# Side chains at the interface of a minibinder and a beta-lactamase hydrolase-like protein

The target was a bacterial beta-lactamase hydrolase-like protein, possibly represented by a single domain. The site comprised its N-terminal strands and loops, together with neighbouring helices bearing both hydrophobic and charged side chains.

Target sequence: MNHAQQLNDELIVGPQPSPSELDRFADDGVKTVINLRTAGEDDQPLGPDAEAEEVKSRGMTYLHLPVSMGSLGSATVDEFRRAFKELPKPVLAHCKSGKRAGALAMMHLAVERGISGEKTLEQAEELGFECDQPELKAFVKQYVDAHTCNK

Starting sequence of the 90-residue minibinder: SSSSIRHSMATLRFSAELLLVLLDDLARIRDPAEREAAAREAMRDFRVLDMRAQRLGSEEAEELARRVARRMDEAFRRAFGDEGYDRRHQ

A model of the two together, with the target as the first chain:
């Protein structure tokens, strides 16, 4: 994914923004930036502390919530969902390429709207957030189905 | 300044599906205040959807927006009765 994608009126996901892209997001009315990258990742234009300064200097709220795909679990998704509910909207959630941000956002939206895990995986693939690893697909389906069956 | 957000038929269809799910659930909400809040959310989502469809400018995008608008009118009649619901600004 080369650009940010707006998933609904409150949630935008994409790759890590440059400082000039942060200007444009602020001008477009984004209120919060969530950085999902871990501090030691390669090819970070700005580390988390430097990005925090750039985001806050533009009047936006910043949250660093590091996520690796290898450790993605229910606690991580629950934390993202709790943080999103409390943060000023619209929110830009980003990682390196947007795939981690997309996966978390899609699970959140599916739970909010009662969309099945199977449908969530189909939609994610169409938007470029595909989960090709069987273990990750199983997790996404399990998480979403567990949270939508109790509605 | 130019937007960094990409708009496509894929994201438009996704947004439409989310809105249609909200609309399908609208009549099942029994609390009037909750139902009204959901209707306001649907109107906000539709305004954004319609604007994005116009920005794309394709016949497919415009037809999708018209289809969602018809489904919203039907859902509002079902949820609020034959007198309808003023969708313009609540």
């Amino acid at each position: 994914m080369n650009h940010a994608q707006q998933l609904n009126d409150e949630l935008i996901v994409g790759p890590q923004p440059s400082p000039s892209e942060l200007d444009r997001f602020a001008d477009d009315g984004v209120k919060t930036v969530i950085n999902l990258r871990t501090a030691g990742e390669d090819d970070q234009p700005l580390g988390p502390d430097a990005e925090a300064e750039e985001v806050k200097s533009r009047g936006m709220t910043y949250l660093h919530l590091p996520v690796s795909m290898g450790s993605l679990g229910s606690a991580t998704v629950d934390e993202f969902r709790r943080a999103f509910k409390e943060l000023p909207k619209p929110v830009l959630a980003h990682c390196k390429s947007g795939k981690r941000a997309g996966a978390l956002a899609m699970m959140h939206l599916a739970v909010e709207r009662g969309i099945s895990g199977e449908k969530t995986l189909e939609q994610a693939e169409e938007l470029g957030f595909e989960c090709d690893q069987p273990e990750l697909k199983a997790f996404v389906k399990q998480y979403v189905d567990a949270h939508t069956c109790n509605k | 300044s130019s937007s960094s957000i990409r708009h496509s038929m894929a994201t438009l269809r996704f947004s439409a599906e989310l809105l249609l799910v909200l609309l399908d659930d609208l009549a099942r909400i029994r609390d009037p205040a909750e139902r009204e809040a959901a209707a306001r959310e649907a109107m906000r989502d539709f305004r954004v959807l319609d604007m994005r469809a116009q920005r794309l400018g394709s016949e497919e995008a415009e037809e999708l927006a018209r289809r969602v608008a018809r489904r919203m009118d039907e859902a509002f009649r079902r949820a609020f009765g034959d007198e309808g619901y003023d969708r313009r600004h609540q």

No binding measurements entered this work, and every structure and outcome was computed. Each mutant was compared with the parent sequence, meaning the best design up to that point. The starting design could not be placed on the target with confidence.

## The binder's helices and loops

With Glu17Asp/Glu83Asp, binding was expected to stay level with the parent sequence. Both mutations shortened an acidic side chain while keeping its charge, one in the binder's first helix and one in a loop. The binding mode remained uncertain, and neither was kept.

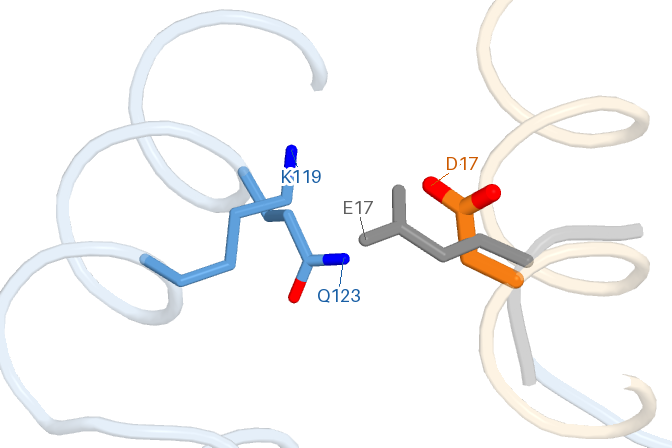
Glu17Asp is shown with target Lys119 and Gln123, with the old side chain in gray, the new one in orange and target residues in blue. Dashes in these pictures mark polar contacts in a single prediction; the text goes by what most predictions agree on, which may be fewer bonds.

His7Leu probably left the binder holding the target just as tightly, according to the prediction. Replacing a polar ring with a hydrophobic side chain at this loop position produced no well-defined complex, and histidine stayed.

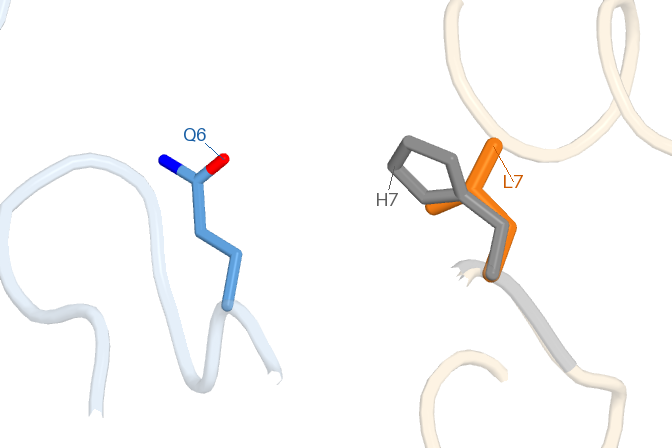
His7Leu is shown with target Gln6.

The predicted result for Phe14Met was a loss of binding. A rigid aromatic ring in the first helix gave way to a flexible chain, but without a reliable complex for either sequence, no contact explained the difference. Phenylalanine was retained.

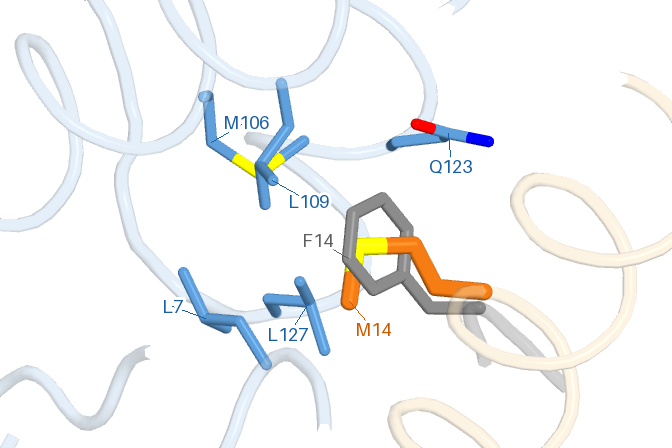
Phe14Met is shown with target Leu7, Met106, Leu109, Gln123 and Leu127.

The Leu18Lys/Val21Trp mutant showed reduced binding in the model and was discarded. It introduced a positive charge and a bulky ring about one turn apart on the first helix. Its placement was again uncertain, and the loss could not be assigned to either mutation.

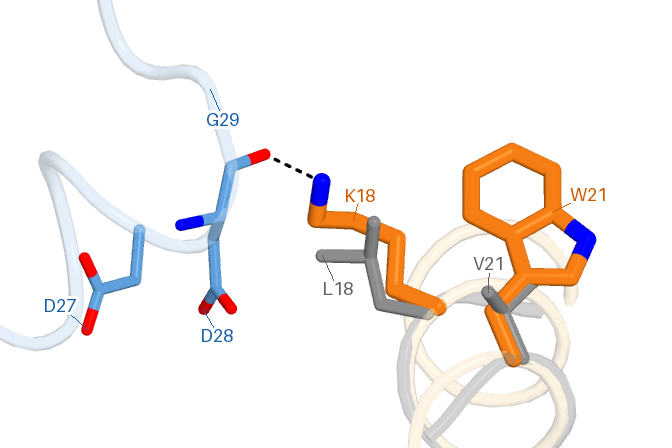
Leu18Lys/Val21Trp is shown with target Asp27, Asp28 and Gly29, with the old binder superimposed on the new pose.

Once Asp45Asn was introduced, binding was expected to increase greatly. The binder now adopted a well-defined position, in which Asn45, on its second helix, formed a hydrogen bond to target Asp9. Asparagine resembles aspartate in size but is neutral and can donate hydrogen bonds, which may have helped this particular sequence settle beside an acidic residue. The mutant became the parent sequence.

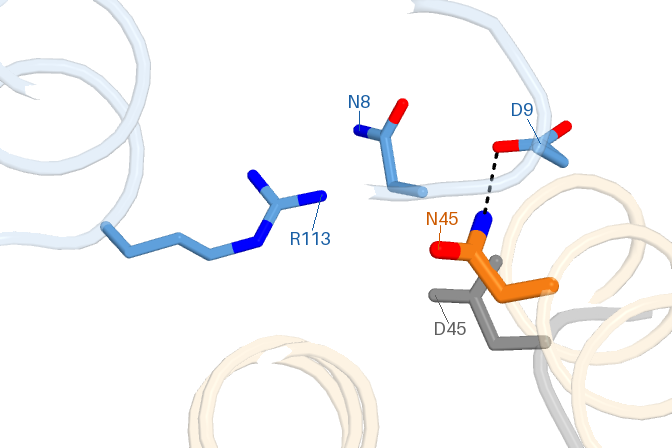
Asp45Asn is shown with target Asn8, Asp9 and Arg113.

## The binder's N-terminal loop and helical face

Ser4Ala was predicted to make the binder hold the target more tightly, and it was carried forward. The serine had hydrogen-bonded to target Arg24 and rested against Phe25. Alanine gave up that bond but lay against both target Glu21 and Phe25, while the main-chain hydrogen bond with target Ala4 persisted. Close nonpolar contact was perhaps worth more here than a polar bond for which water could compete.

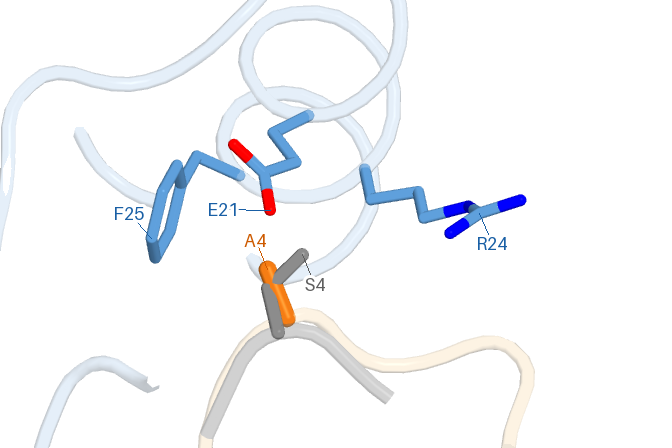
Ser4Ala is shown with target Glu21, Arg24 and Phe25.

The computed result for Leu22Phe/Asn45Asp was a large loss of binding. Binder Leu22 had only grazed target Arg113, while Asn45 had bonded to target Asp9, and the mutant could no longer be placed reliably. The added bulk, the restored charge or their combination could have been responsible. The pair was rejected.

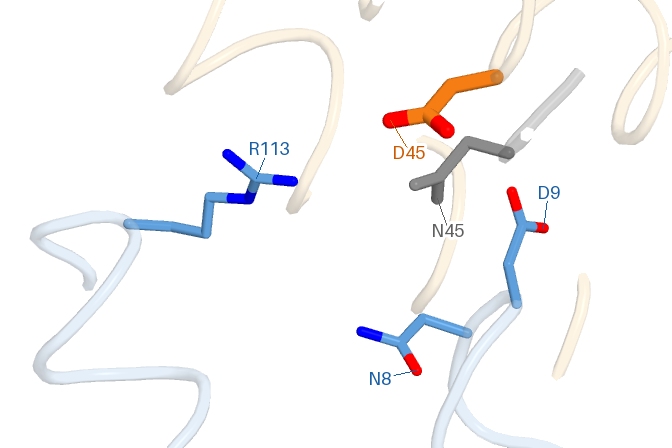
Asn45Asp is shown with target Asn8, Asp9 and Arg113.

The Ile5Val/Phe14Leu mutant showed greatly reduced predicted binding and was dropped. Valine kept the contact with target Phe25 but no longer reached Ile12. Binder Phe14 had spanned target Leu7, Met106, Leu109, Gln123 and Leu127, whereas leucine missed Leu109 and Gln123. Elsewhere, binder Asn45 lost its bond to target Asp9, and binder Arg52 its packing against target Gln6. The smaller side chains plausibly left the hydrophobic surface underfilled, although their separate effects were unresolved.

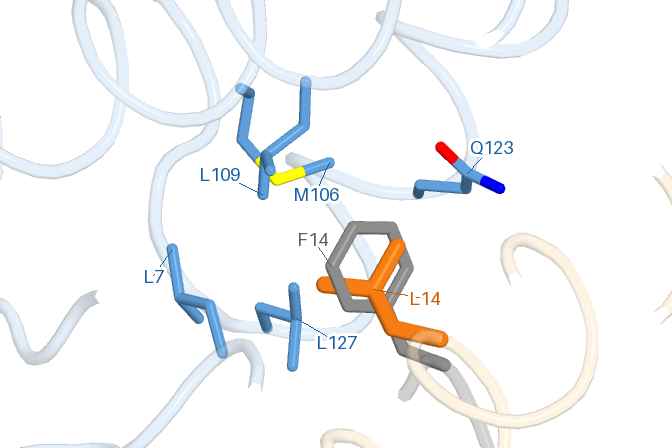
Phe14Leu is shown with target Leu7, Met106, Leu109, Gln123 and Leu127.

With Arg6His/Phe14Glu, binding was expected to fall far below that of the parent sequence. Binder Arg6 had lain against and hydrogen-bonded to target His3, with its backbone paired to target Ala4. Neither new residue maintained any contact, and the binder sat differently on the target. Burying a carboxylate among leucine and methionine side chains would be costly, making Glu14 a plausible cause, though His6 may have contributed. Neither was kept.

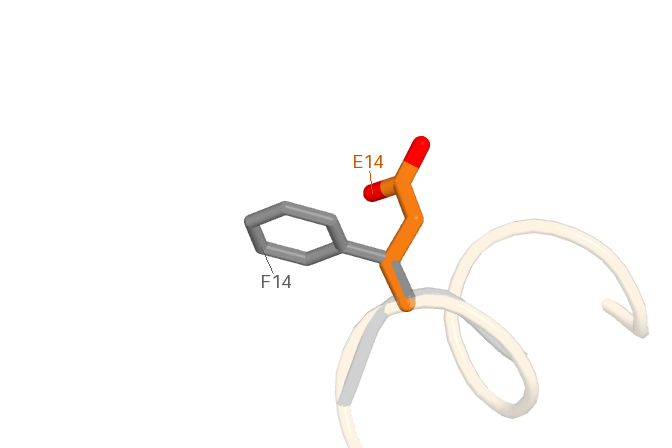
Phe14Glu is shown with the old binder superimposed on the new pose and no target residue near enough to draw.

Phe14Tyr left the binder more tightly bound in the model, and this mutant became the parent sequence. Tyrosine preserved the ring's contacts with target Leu7, Met106, Leu109, Gln123 and Leu127, and a salt bridge appeared between binder Glu17 and target Lys119. The hydroxyl may have suited the polar border of the patch, although it had no identified hydrogen-bond partner.

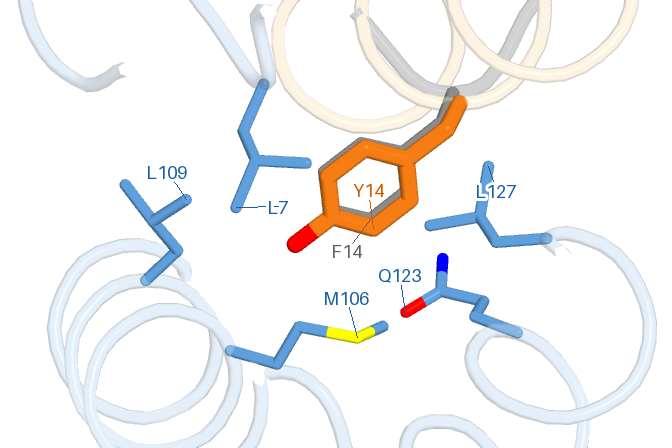
Phe14Tyr is shown with target Leu7, Met106, Leu109, Gln123 and Leu127.

## The target's N-terminal segment and adjoining helices

The prediction for Asn45Asp alone was essentially no change in binding. In place of the asparagine's bond, aspartate packed against target Asp9 and hydrogen-bonded to its backbone, despite the proximity of like charges. Binder Ile5 also gained contact with target Gln5. Asn45 was retained, but it seemed less critical than before, possibly because the interface containing Ala4 and Tyr14 could absorb some repulsion.

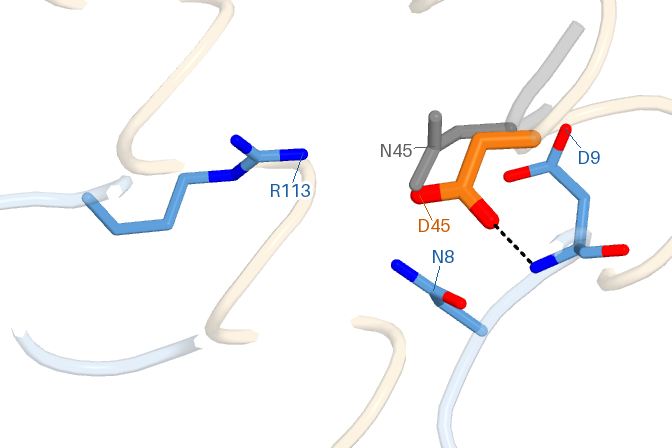
Asn45Asp is shown with target Asn8, Asp9 and Arg113.

The Ala10Met mutant showed about the same modelled binding and was not adopted. Alanine, in the first helix, only brushed target Glu126 and Leu127, and methionine did no more. Its extra length apparently added no useful packing.

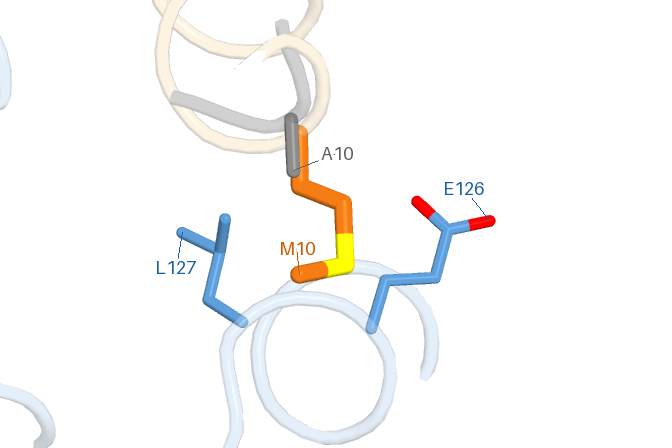
Ala10Met is shown with target Glu126 and Leu127.

Once Val21Ala/Arg52Gln was introduced, binding was expected to increase, and both mutations entered the parent sequence. Alanine still touched target Arg113, while glutamine kept the hydrogen bond to the backbone of target Gln6 without the arginine's packing. Binder Thr11 exchanged its packing against target Gln5 and Leu127 for a hydrogen bond to Gln5. Binder Arg44 gained packing against target Asp9 and binder Asn45 bonded to that residue's backbone, whereas binder Ser3 lost its bond to target Asp28. The smaller side chains may have let the helices settle differently, but neither mutation could be credited alone.

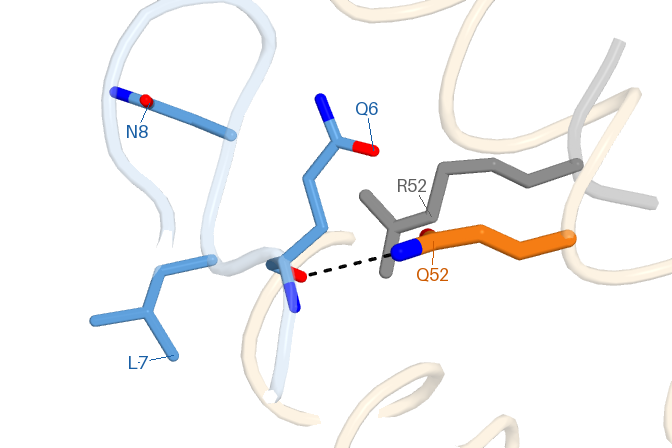
Arg52Gln is shown with target Gln6, Leu7 and Asn8.

Ser15Ala was predicted to leave binding about as tight as before. It removed a hydrogen bond to the backbone of target Leu7, leaving only a glancing contact. Either that bond contributed little or alanine's preference for helices offset its loss. Serine stayed.

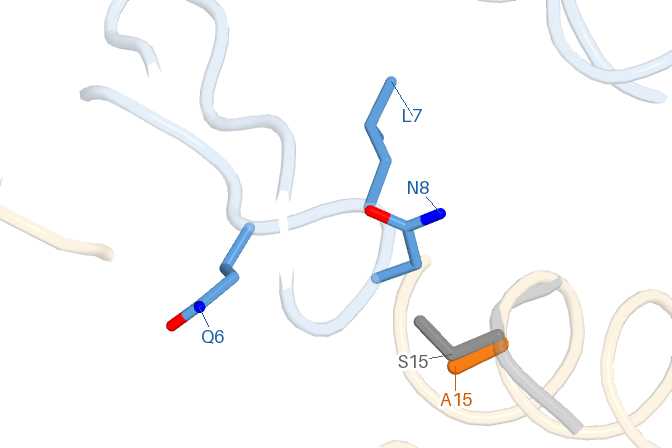
Ser15Ala is shown with target Gln6, Leu7 and Asn8.

The computed result for Ser2Glu was no appreciable change in binding, and it was not kept. Both residues made only marginal contact with target Arg24. No salt bridge formed despite the complementary charge, perhaps because this end of the binder was mobile.

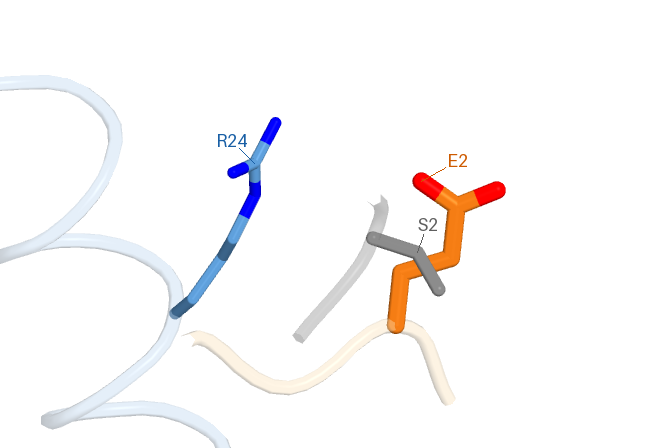
Ser2Glu is shown with target Arg24.

The Arg6Tyr mutant showed essentially unchanged predicted binding, so arginine remained. Tyrosine preserved both the packing against target His3 and the main-chain bond with target Ala4, suggesting that this position did not need a positive charge.

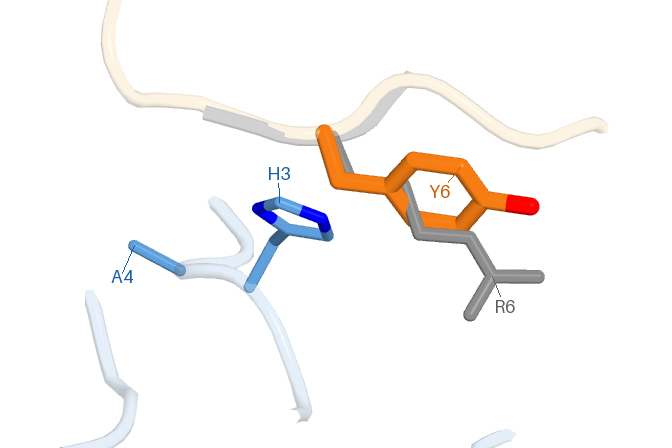
Arg6Tyr is shown with target His3 and Ala4.

With Leu18Phe/Arg44Pro, binding was expected to decrease sharply. Binder Leu18 had contacted target Leu109 and Arg113, but phenylalanine kept only Arg113. Proline still touched target Asp9 but lacked the arginine's salt bridge. Binder Ser15 also lost its bond to target Leu7, and binder Ala21 and Leu22 parted from target Arg113. The ring may have fitted poorly, and proline may have distorted the second helix. Their effects were not separated, and both were rejected.

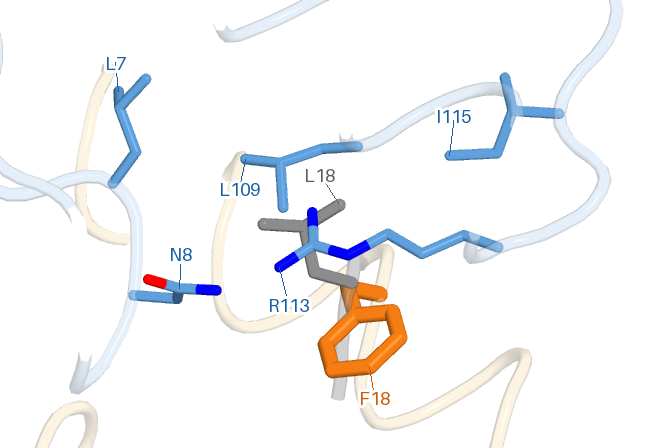
Leu18Phe is shown with target Leu7, Asn8, Leu109, Arg113 and Ile115.

## The interface as a whole

The best design carried Ser4Ala/Phe14Tyr/Val21Ala/Asp45Asn/Arg52Gln. It had a confidently modelled interface and was predicted to bind far better than the starting design.

Final sequence: SSSAIRHSMATLRYSAELLLALLDDLARIRDPAEREAAAREAMRNFRVLDMQAQRLGSEEAEELARRVARRMDEAFRRAFGDEGYDRRHQ

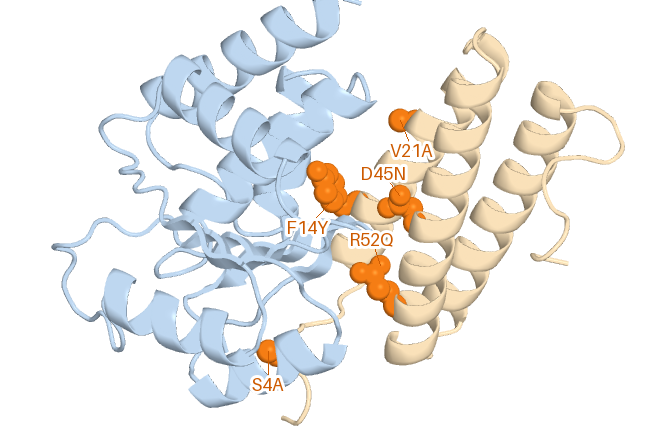
The final complex is shown with the target in pale blue, the binder in pale orange and the side chains that differ from the start as orange spheres.

The predictions favored an aromatic residue at binder position 14, with tyrosine the best tested, covering the target patch around Leu7, Met106, Leu109 and Leu127. Beside it, binder Leu18 lay against target Leu109 and Arg113. In the binder's N-terminal loop, alanine was preferred to serine at position 4, Ile5 reached target Ile12 and Phe25, and position 6 accepted arginine or tyrosine with its backbone pairing intact.

Along the target's N-terminal segment, the predictions favored neutral amides on the binder: Asn45, although aspartate was tolerated in a later parent sequence, and Gln52, tested only together with the small Ala21. Binder Glu17, Glu41 and Arg44 formed salt bridges with target Lys119, Arg113 and Asp9, respectively, though their individual worth was not isolated.

The larger side chains tried at binder positions 2 and 10 brought no predicted benefit. The models argued against removing the ring at position 14 and, on the evidence of paired mutations only, against shortening Ile5, adding bulk or charge at position 18, enlarging positions 21 and 22, or placing proline at position 44.